An arginine within reach of two nanobody loops marks this site on bacterial large ribosomal subunit protein bL17, a patch of strands and loop where charged and hydrophobic side chains mingle. All structures and binding effects here come from calculation rather than experiment.

Target sequence: MRHRKAGKKLSRNASHRRALLRNLVTELLRHGRIKTTLAKAKAMQSVAEKMITLGKRGDLHARRQALSFIQSKDMVHELFDTIAARYADRHGGYTRVLKLGQRQGDAAHIAIIELVEEK

Starting nanobody: QVQLVESGGGLVQAGGSLRLSCAVSGRTFNIYQMGWFRQAPGKEREFVATIIPKVDYTLYADSVKGRFTISRDTAKNMVFLQMNSLKIEDTALYYCAVALKMARTVAELKTEYDYWGQGTQVTVSS

A model of the two together, with the target as the first chain:
Amino acid sequence: MRHRKAGKKLSRNASHRRALLRNLVTELLRHGRIKTTLAKAKAMQSVAEKMITLGKRGDLHARRQALSFIQSKDMVHELFDTIAARYADRHGGYTRVLKLGQRQGDAAHIAIIELVEEK
Amino acid sequence: QVQLVESGGGLVQAGGSLRLSCAVSGRTFNIYQMGWFRQAPGKEREFVATIIPKVDYTLYADSVKGRFTISRDTAKNMVFLQMNSLKIEDTALYYCAVALKMARTVAELKTEYDYWGQGTQVTVSS
Repeated sequence: MRHRKAGKKLSRNASHRRALLRNLVTELLRHGRIKTTLAKAKAMQSVAEKMITLGKRGDLHARRQALSFIQSKDMVHELFDTIAARYADRHGGYTRVLKLGQRQGDAAHIAIIELVEEK
Repeated sequence: QVQLVESGGGLVQAGGSLRLSCAVSGRTFNIYQMGWFRQAPGKEREFVATIIPKVDYTLYADSVKGRFTISRDTAKNMVFLQMNSLKIEDTALYYCAVALKMARTVAELKTEYDYWGQGTQVTVSS
């Protein structure tokens, strides 16, 4: 019982973390920037850049990989057809994190994560 | 190719309130930040407040926190500064500014602006 509950908790925590990262990355791609905690911004950053790298590849395997994570056909189309093209000449560094410090009344460190859109 | 026109300045007694407006026109594509600055006679221009529109984030200079509120009207490309509990030291020429590039640090939110208005005078009397 204890081992099954502990294993279920770990599975549930991993599943919740994956769903959280999916939602954050999807919202970043949809809006171009989001405000979240610094911890979440750092956790999602590598995943978001992997998605952009998949869009740059553009092949069927990359599209299926992106769809398996994002799970929104419309966002995957946007990623592959529009977003990735912005980074054709860029090798990494597709996102930027702006640390905003701690807010009054909230101990959490806050940050903005954005898609780089310079040039 | 972006034009900024401030309005709403004037003479007000200490403790009073005033609302500044800034109309933004021209090529208003991807404005990343909108801010207010002020310059008193003989002093350097100083940061007052900024807003990052898409994430609804605001930042204020310590001297105005709790008294001033920056806001915007997305539909009209306008930014506002509501100034309450005005003090004599708030007397200055107030400028609106916008940035077309992403800030990389909080310090850049206070300094890196591309287009500026002509300013509107605020005078606080005792």

Residues are numbered sequentially along each chain. That arginine is the target's Arg33, approached by the binder's CDR1 and CDR2 loops, while CDR3 lies against target Arg96, Leu98, Leu100 and Glu114. Every change is made to the binder, and each round is compared with the incumbent, the best design so far.

Round 1. What does K54G + Y57W + M102Q do? In CDR2, Lys54 rests on target Arg33 and Tyr57 on target Leu100. In CDR3, Met102 lies against target Glu114 and Val116.

Result: Predicted binding is greatly improved, and this design becomes the incumbent. Gln102 hydrogen-bonds to target Arg96 and the backbone of Leu115 and Glu117, Trp57 still covers target Leu100, and Gly54 makes no lasting contact. Binder Ile52 gains target Ile112, and binder Pro53 gains a backbone hydrogen bond to Arg33, which Tyr32 stops resting on. An amide probably suits this polar patch better than methionine, and losing the lysine may ease repulsion from Arg33, but the credit cannot be divided.

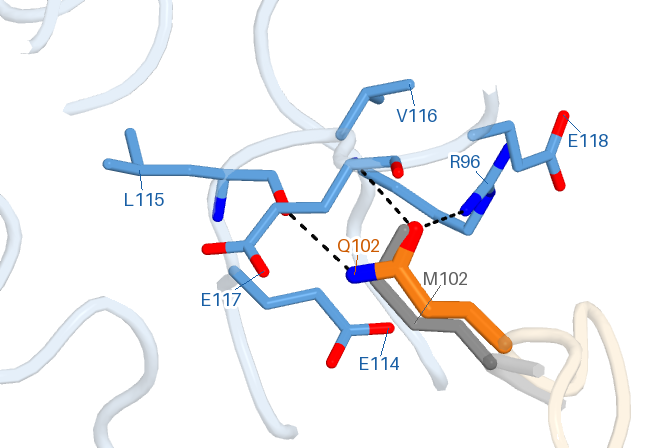
M102Q near target Arg96, Glu114, Leu115 and Glu117, with the old side chain gray, the new one orange and target residues blue. Dashes in these pictures mark polar contacts in a single prediction; the text counts only contacts that most of the models share.

Round 2. How does P53L + Q102R + L109M fare? Pro53 and Gln102 make the hydrogen bonds just described, and CDR3's Leu109 grazes target Leu98.

Result: The variant is predicted to bind far worse, with no reliable binding mode. Arginine at 102 would bring positive charge beside target Arg96, one possible cause.

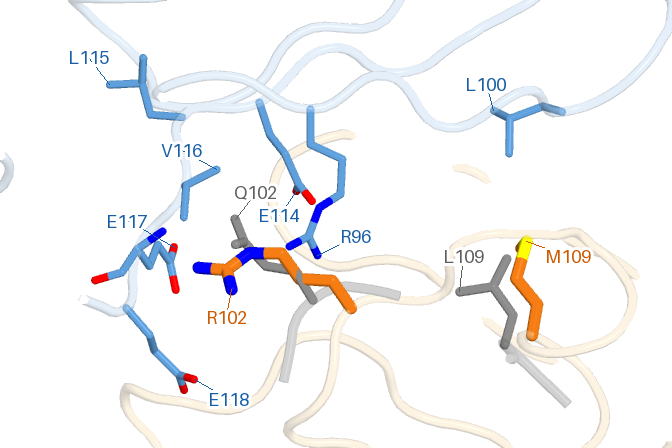
Q102R and L109M with target Arg96, Leu100, Glu114 and Glu117.

Round 3. What follows from R104W + T105W + V106W in CDR3? Arg104 sits against the like-charged target Arg96 and forms a salt bridge with target Glu118. Thr105 brushes target Leu98, and Val106 rests on target Leu100.

Result: The calculation strongly disfavors it and cannot place the binder with confidence. The salt bridge is no longer possible, and consecutive tryptophans may be too bulky here.

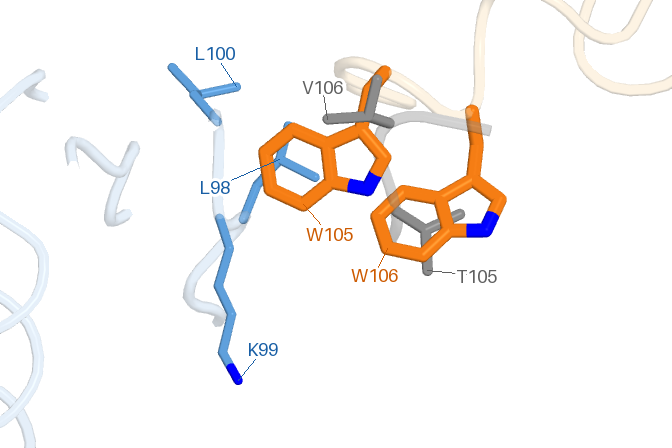
V106W and T105W overlaid on the incumbent's pose, near target Leu98, Lys99 and Leu100.

Round 4. What about I31V + P53A + V106F? CDR1's Ile31 skims target Arg33, Pro53 bonds to it through the backbone, and Val106 contacts target Leu100.

Result: Predicted binding is sharply reduced, and the pose is uncertain. Phenylalanine might crowd Leu100, though the other changes could also matter.

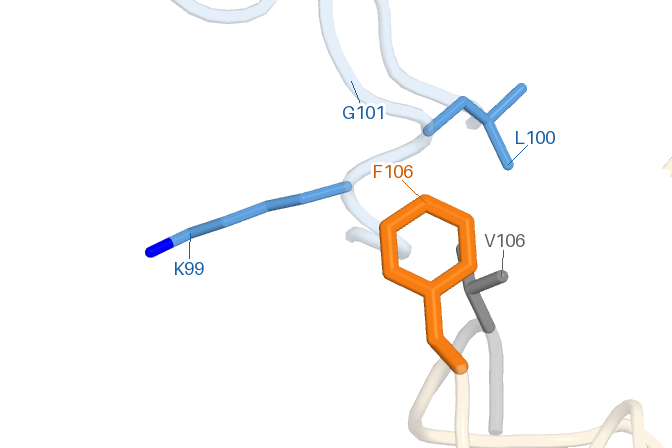
V106F beside target Lys99, Leu100 and Gly101.

Round 5. How does Y32E + V55I + L109I compare? CDR1's Tyr32 hydrogen-bonds to target Glu117, CDR2's Val55 nestles among target Arg33, Ile34, Lys35 and Ile112, and Leu109 grazes target Leu98.

Result: This set is predicted to be highly deleterious, and no dependable pose emerges. Glutamate at 32 would face another carboxylate, and Val55 may have little room to grow.

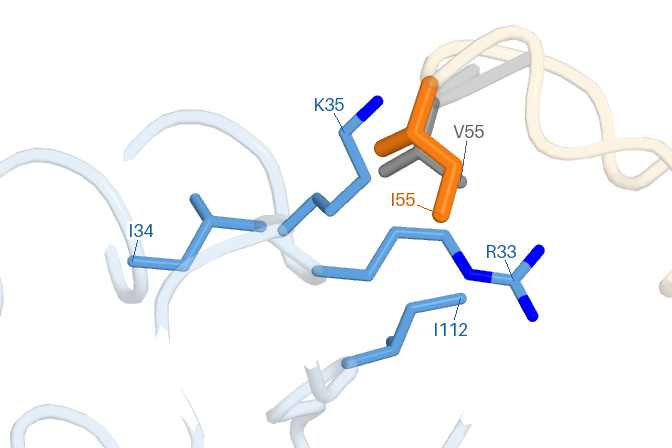
V55I overlaid on the incumbent's pose, among target Arg33, Ile34, Lys35 and Ile112.

Round 6. What is the effect of I31P + P53K + Q102L? Ile31 and Pro53 border target Arg33, while Gln102 bonds to target Arg96, Leu115 and Glu117.

Result: The design is predicted to bind much more weakly, and its placement is unresolved. Leucine cannot supply the amide's hydrogen bonds, and lysine may be repelled by Arg33.

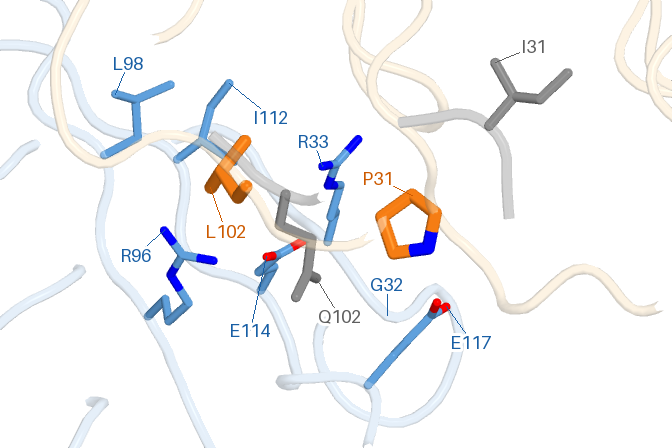
Q102L and I31P with target Arg33, Arg96, Glu114 and Glu117.

Round 7. Where does R104G + T105W + V106L lead? These CDR3 residues respectively pair with target Glu118, brush target Leu98 and lean on target Leu100.

Result: Predicted binding is heavily reduced, without a trustworthy pose. Like round 3, this removes Arg104 while enlarging its neighbors, so lost charge and added bulk are both candidate explanations.

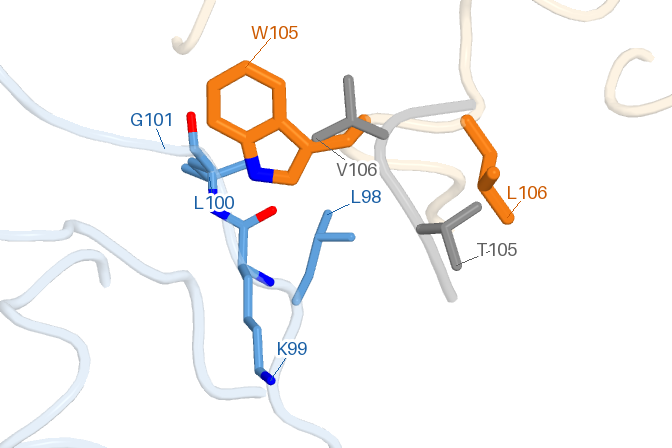
T105W and V106L overlaid on the incumbent's pose, near target Leu98, Lys99 and Leu100.

Round 8. What happens with N30S + W57Y + Q102M? CDR1's Asn30 lightly touches target Glu117, Trp57 covers target Leu100, and Gln102 bonds to target Arg96 and nearby backbone.

Result: It is predicted to bind worse, and the pose shifts. Ser30 skims target Arg33 and Glu117, and Tyr57 keeps Leu100. Met102 lies against target Arg96, Val97, Leu98, Ile112 and Glu114 without hydrogen bonding. Binder Tyr32 reaches Glu114, and binder Asp56 gains a backbone hydrogen bond to target Lys35. Since two of round 1's changes are reversed, at least one of them probably contributed to that gain.

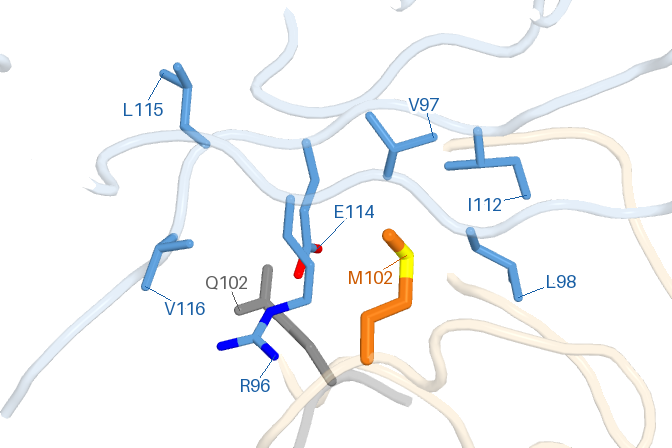
Q102M among target Arg96, Val97, Leu98, Ile112 and Glu114.

Round 9. What does P53S + R104E + T105R bring? Pro53 has its backbone bond to target Arg33, Arg104 lies close to target Arg96 and Glu118, and Thr105 grazes target Leu98.

Result: The combination is strongly disfavored by the calculation, which settles on no convincing pose. Glutamate at 104 could complement Arg96 but would repel Glu118, and the new arginine may restore positive charge near Arg96.

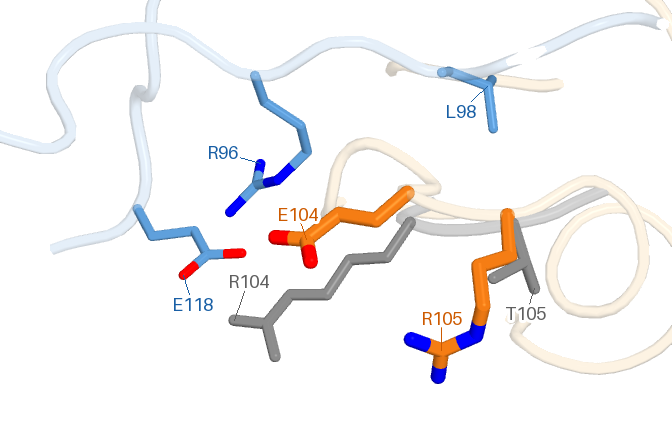
R104E and T105R overlaid on the incumbent's pose, with target Arg96, Leu98 and Glu118.

Round 10. How does I31V + Y32T + V106A turn out? Ile31 skims target Arg33, Tyr32 bonds to target Glu117, and Val106 sits on target Leu100.

Result: Predicted binding is reduced. Val31 loses steady contact, Thr32 trades Glu117 for a backbone hydrogen bond to Arg33, and Ala106 merely brushes target Leu98 and Lys99. The shorter side chains probably cannot reach their former partners.

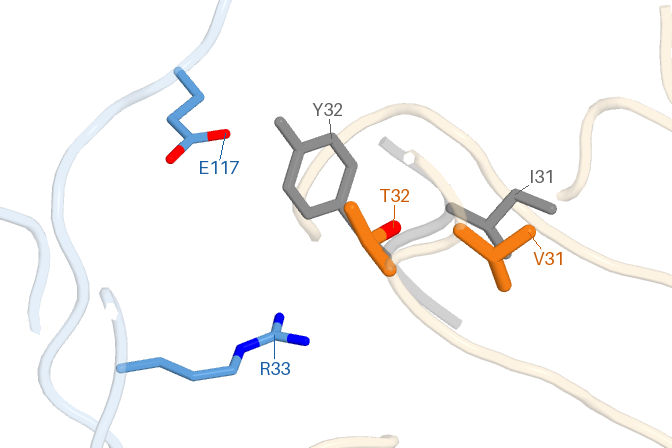
Y32T and I31V near target Arg33 and Glu117.

Round 11. What comes of P53D + Q102P + A103P? Pro53 bonds to target Arg33 and Gln102 to target Arg96, Leu115 and Glu117. CDR3's Ala103 lightly touches target Arg96, Leu98 and Glu114.

Result: The changes are predicted to be deleterious. Asp53 keeps the backbone bond, but Pro102 only rests on Arg96 and Pro103 grazes Leu98. Binder Tyr32 gains contact with Arg33 and a hydrogen bond to Glu114, while binder Arg104 no longer lies against Arg96. Losing the glutamine's bonds may outweigh the gains.

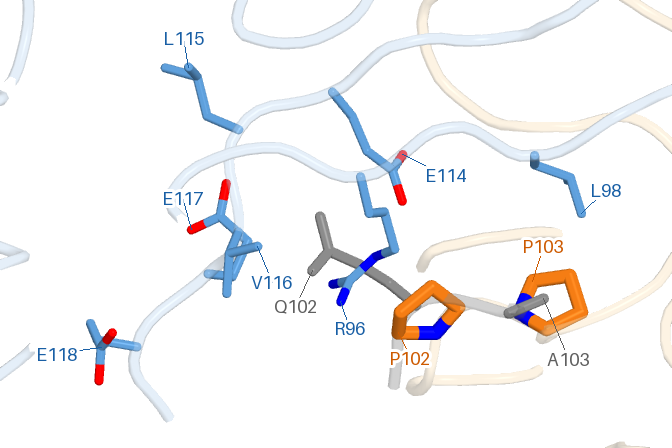
Q102P and A103P with target Arg96, Leu98, Glu114 and Glu117.

Round 12. What is expected of P53V + Q102A + T105Y? Pro53 bonds to target Arg33, Gln102 bonds around target Arg96, and Thr105 brushes target Leu98.

Result: The binder is predicted to bind far worse, and in a different pose. Val53 makes its backbone bond to target Arg103, and Ala102 has no stable partner. Tyr105 meets target Leu24, Ile34 and Thr36 and bonds backbone to backbone with Lys35. Removing the amide while adding a ring may destabilize the original arrangement.

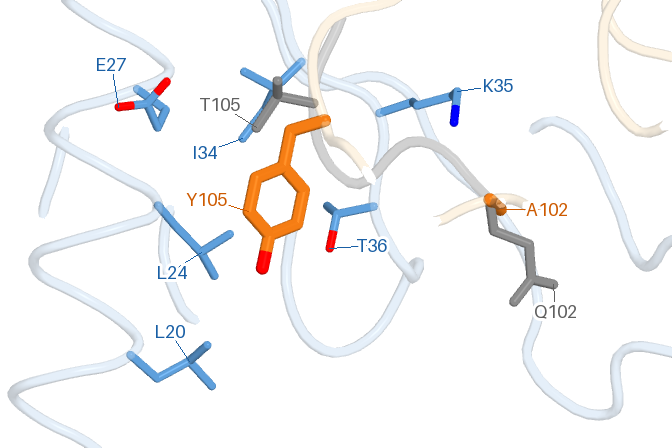
T105Y and Q102A with the designs superimposed, near target Leu24, Ile34, Lys35 and Thr36.

Round 13. How does W57Y + K101G + Q102M perform? Trp57 covers target Leu100, CDR3's Lys101 has no lasting target contact, and Gln102 bonds to target Arg96, Leu115 and Glu117.

Result: Predicted binding is greatly reduced. Tyr57 keeps Leu100, Gly101 stays out of contact, and Met102 rests on target Arg96, Leu98, Ile112 and Glu114 without hydrogen bonds. Binder Tyr32 gains target Arg33 and Glu114, Asp56 bonds to target Lys35, and binder Arg104 stops resting on Arg96. The contacts do not explain the larger loss than in round 8, though glycine may loosen the loop.

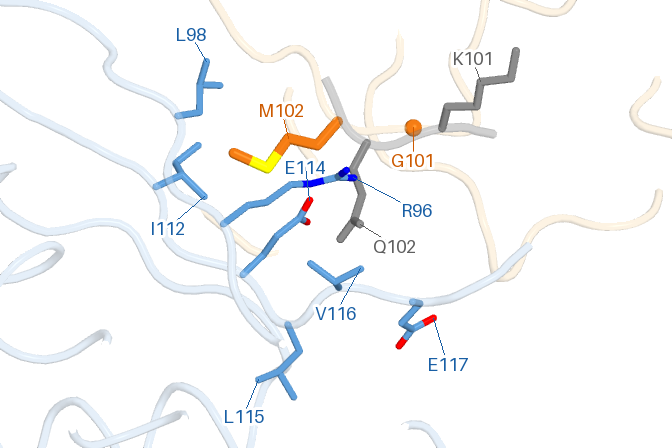
Q102M and K101G with target Arg96, Leu98, Ile112 and Glu114.

Round 14. What does Q33A + P53V + A107E do? The binder's Gln33 in CDR1 and Ala107 in CDR3 make no steady target contact, and Pro53 bonds to target Arg33.

Result: This design is predicted to bind more tightly and becomes the incumbent, carrying all three changes forward. Val53 keeps the backbone bond, while Ala33 and Glu107 remain out of contact. Binder Tyr32 now rests on target Arg33 and hydrogen-bonds to target Glu114, and binder Arg104 stops resting on target Arg96. The benefit may come indirectly from how the loops settle. Round 11 showed similar shifts, so these alone do not explain it.

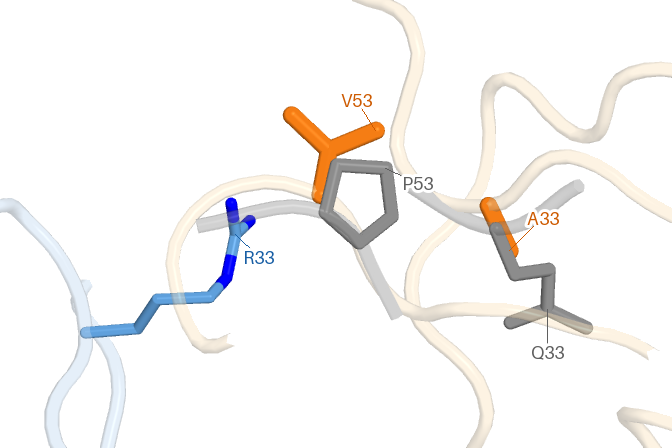
P53V and Q33A beside target Arg33.

Round 15. How does V53A + Q102G + T105S compare? Val53 bonds to target Arg33, and Thr105 grazes target Leu98. Gln102 lies against target Arg96, Glu114 and Val116 and bonds to the backbone of Leu115 and Glu117.

Result: The calculation disfavors it. Ala53 and Ser105 preserve their predecessors' contacts, but Gly102 only skims Arg96 and Glu114, making the missing glutamine the likeliest cause.

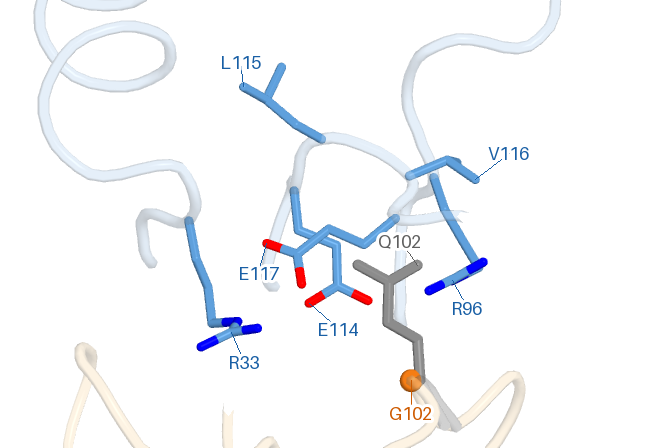
Q102G near target Arg96, Glu114, Leu115 and Glu117.

Round 16. What follows from I52F + T105R + L109V? CDR2's Ile52 rests on target Ile112, Thr105 brushes target Leu98, and Leu109 now lacks steady contact.

Result: Much weaker binding is predicted, with no credible pose. Phenylalanine may overfill the space by Ile112, or arginine may suit Leu98's surroundings poorly.

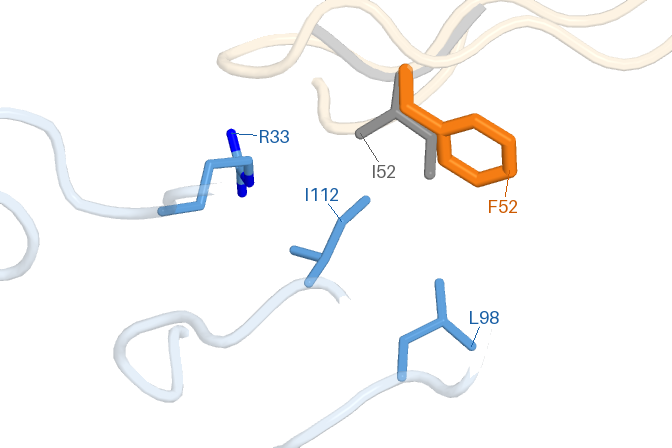
I52F overlaid on the incumbent's pose, with target Arg33, Leu98 and Ile112.

Round 17. What about V55G + W57M + V106S? Val55 contacts target Arg33, Ile34 and Ile112, Trp57 lies on target Lys35 and Leu100, and Val106 also meets Leu100.

Result: Predicted binding is severely reduced, and the binder cannot be placed reliably. Each change removes nonpolar surface, which probably leaves the target's hydrophobic residues poorly covered.

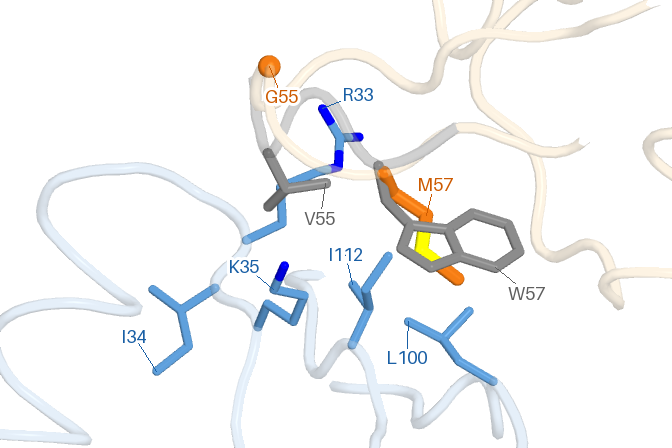
W57M and V55G overlaid on the incumbent's pose, with target Arg33, Ile34, Lys35, Leu100 and Ile112.

Round 18. How does Y32K + V53W + W57K fare? Tyr32 contacts target Arg33 and Glu114, Val53 bonds to Arg33, and Trp57 covers target Lys35 and Leu100.

Result: The variant is predicted to bind far worse, and its pose is undetermined. Lysines would replace aromatic rings beside the positive Arg33 and Lys35, and tryptophan at 53 may not fit.

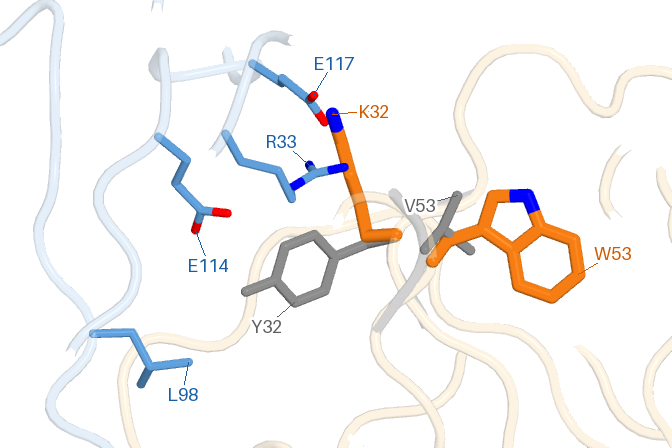
Y32K and V53W overlaid on the incumbent's pose, with target Arg33, Leu98, Glu114 and Glu117.

The best design overall is that of round 14, which carries Q33A + P53V + K54G + Y57W + M102Q + A107E. It is predicted to bind far better than the start, with a confidently modelled interface.

Final nanobody: QVQLVESGGGLVQAGGSLRLSCAVSGRTFNIYAMGWFRQAPGKEREFVATIIVGVDWTLYADSVKGRFTISRDTAKNMVFLQMNSLKIEDTALYYCAVALKQARTVEELKTEYDYWGQGTQVTVSS

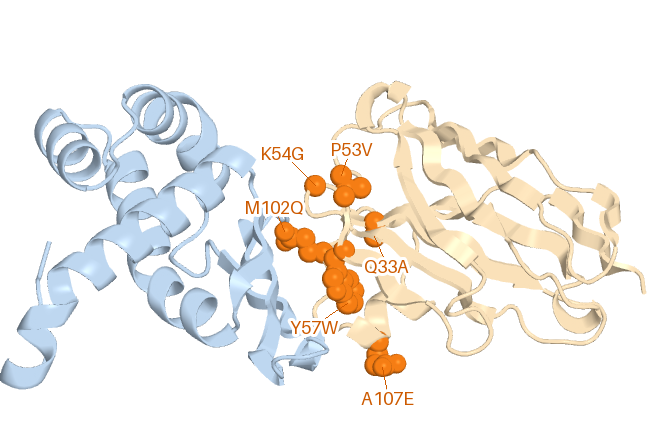
The final complex, with the target pale blue, the binder pale orange and side chains that differ from the start as orange spheres.

What does this target want from a binder? Because changes always came in groups, each preference is an inference. The predictions most consistently favor glutamine at binder position 102, whose amide bonds to the backbone of target Leu115 and Glu117. Every variant replacing it is disfavored, even when methionine touches additional hydrophobic residues. Beside it, the binder's Ala103 makes a backbone hydrogen bond to target Arg96.

Across the strands, the predictions favor nonpolar side chains of fitting size: Ile52 and Val55 against target Ile112, Trp57 over target Lys35 and Leu100, and Val106 on Leu100. Around target Arg33 they favor Tyr32, which also bonds to target Glu114, and a backbone hydrogen bond from position 53, which several residues can supply. The best design has valine there and glycine at 54.

The predictions argue against adding positive charge near target Arg33, Lys35 or Arg96, placing bulky side chains at binder positions 105 and 106, and trimming away the side chains that cover target Leu100 and Ile112.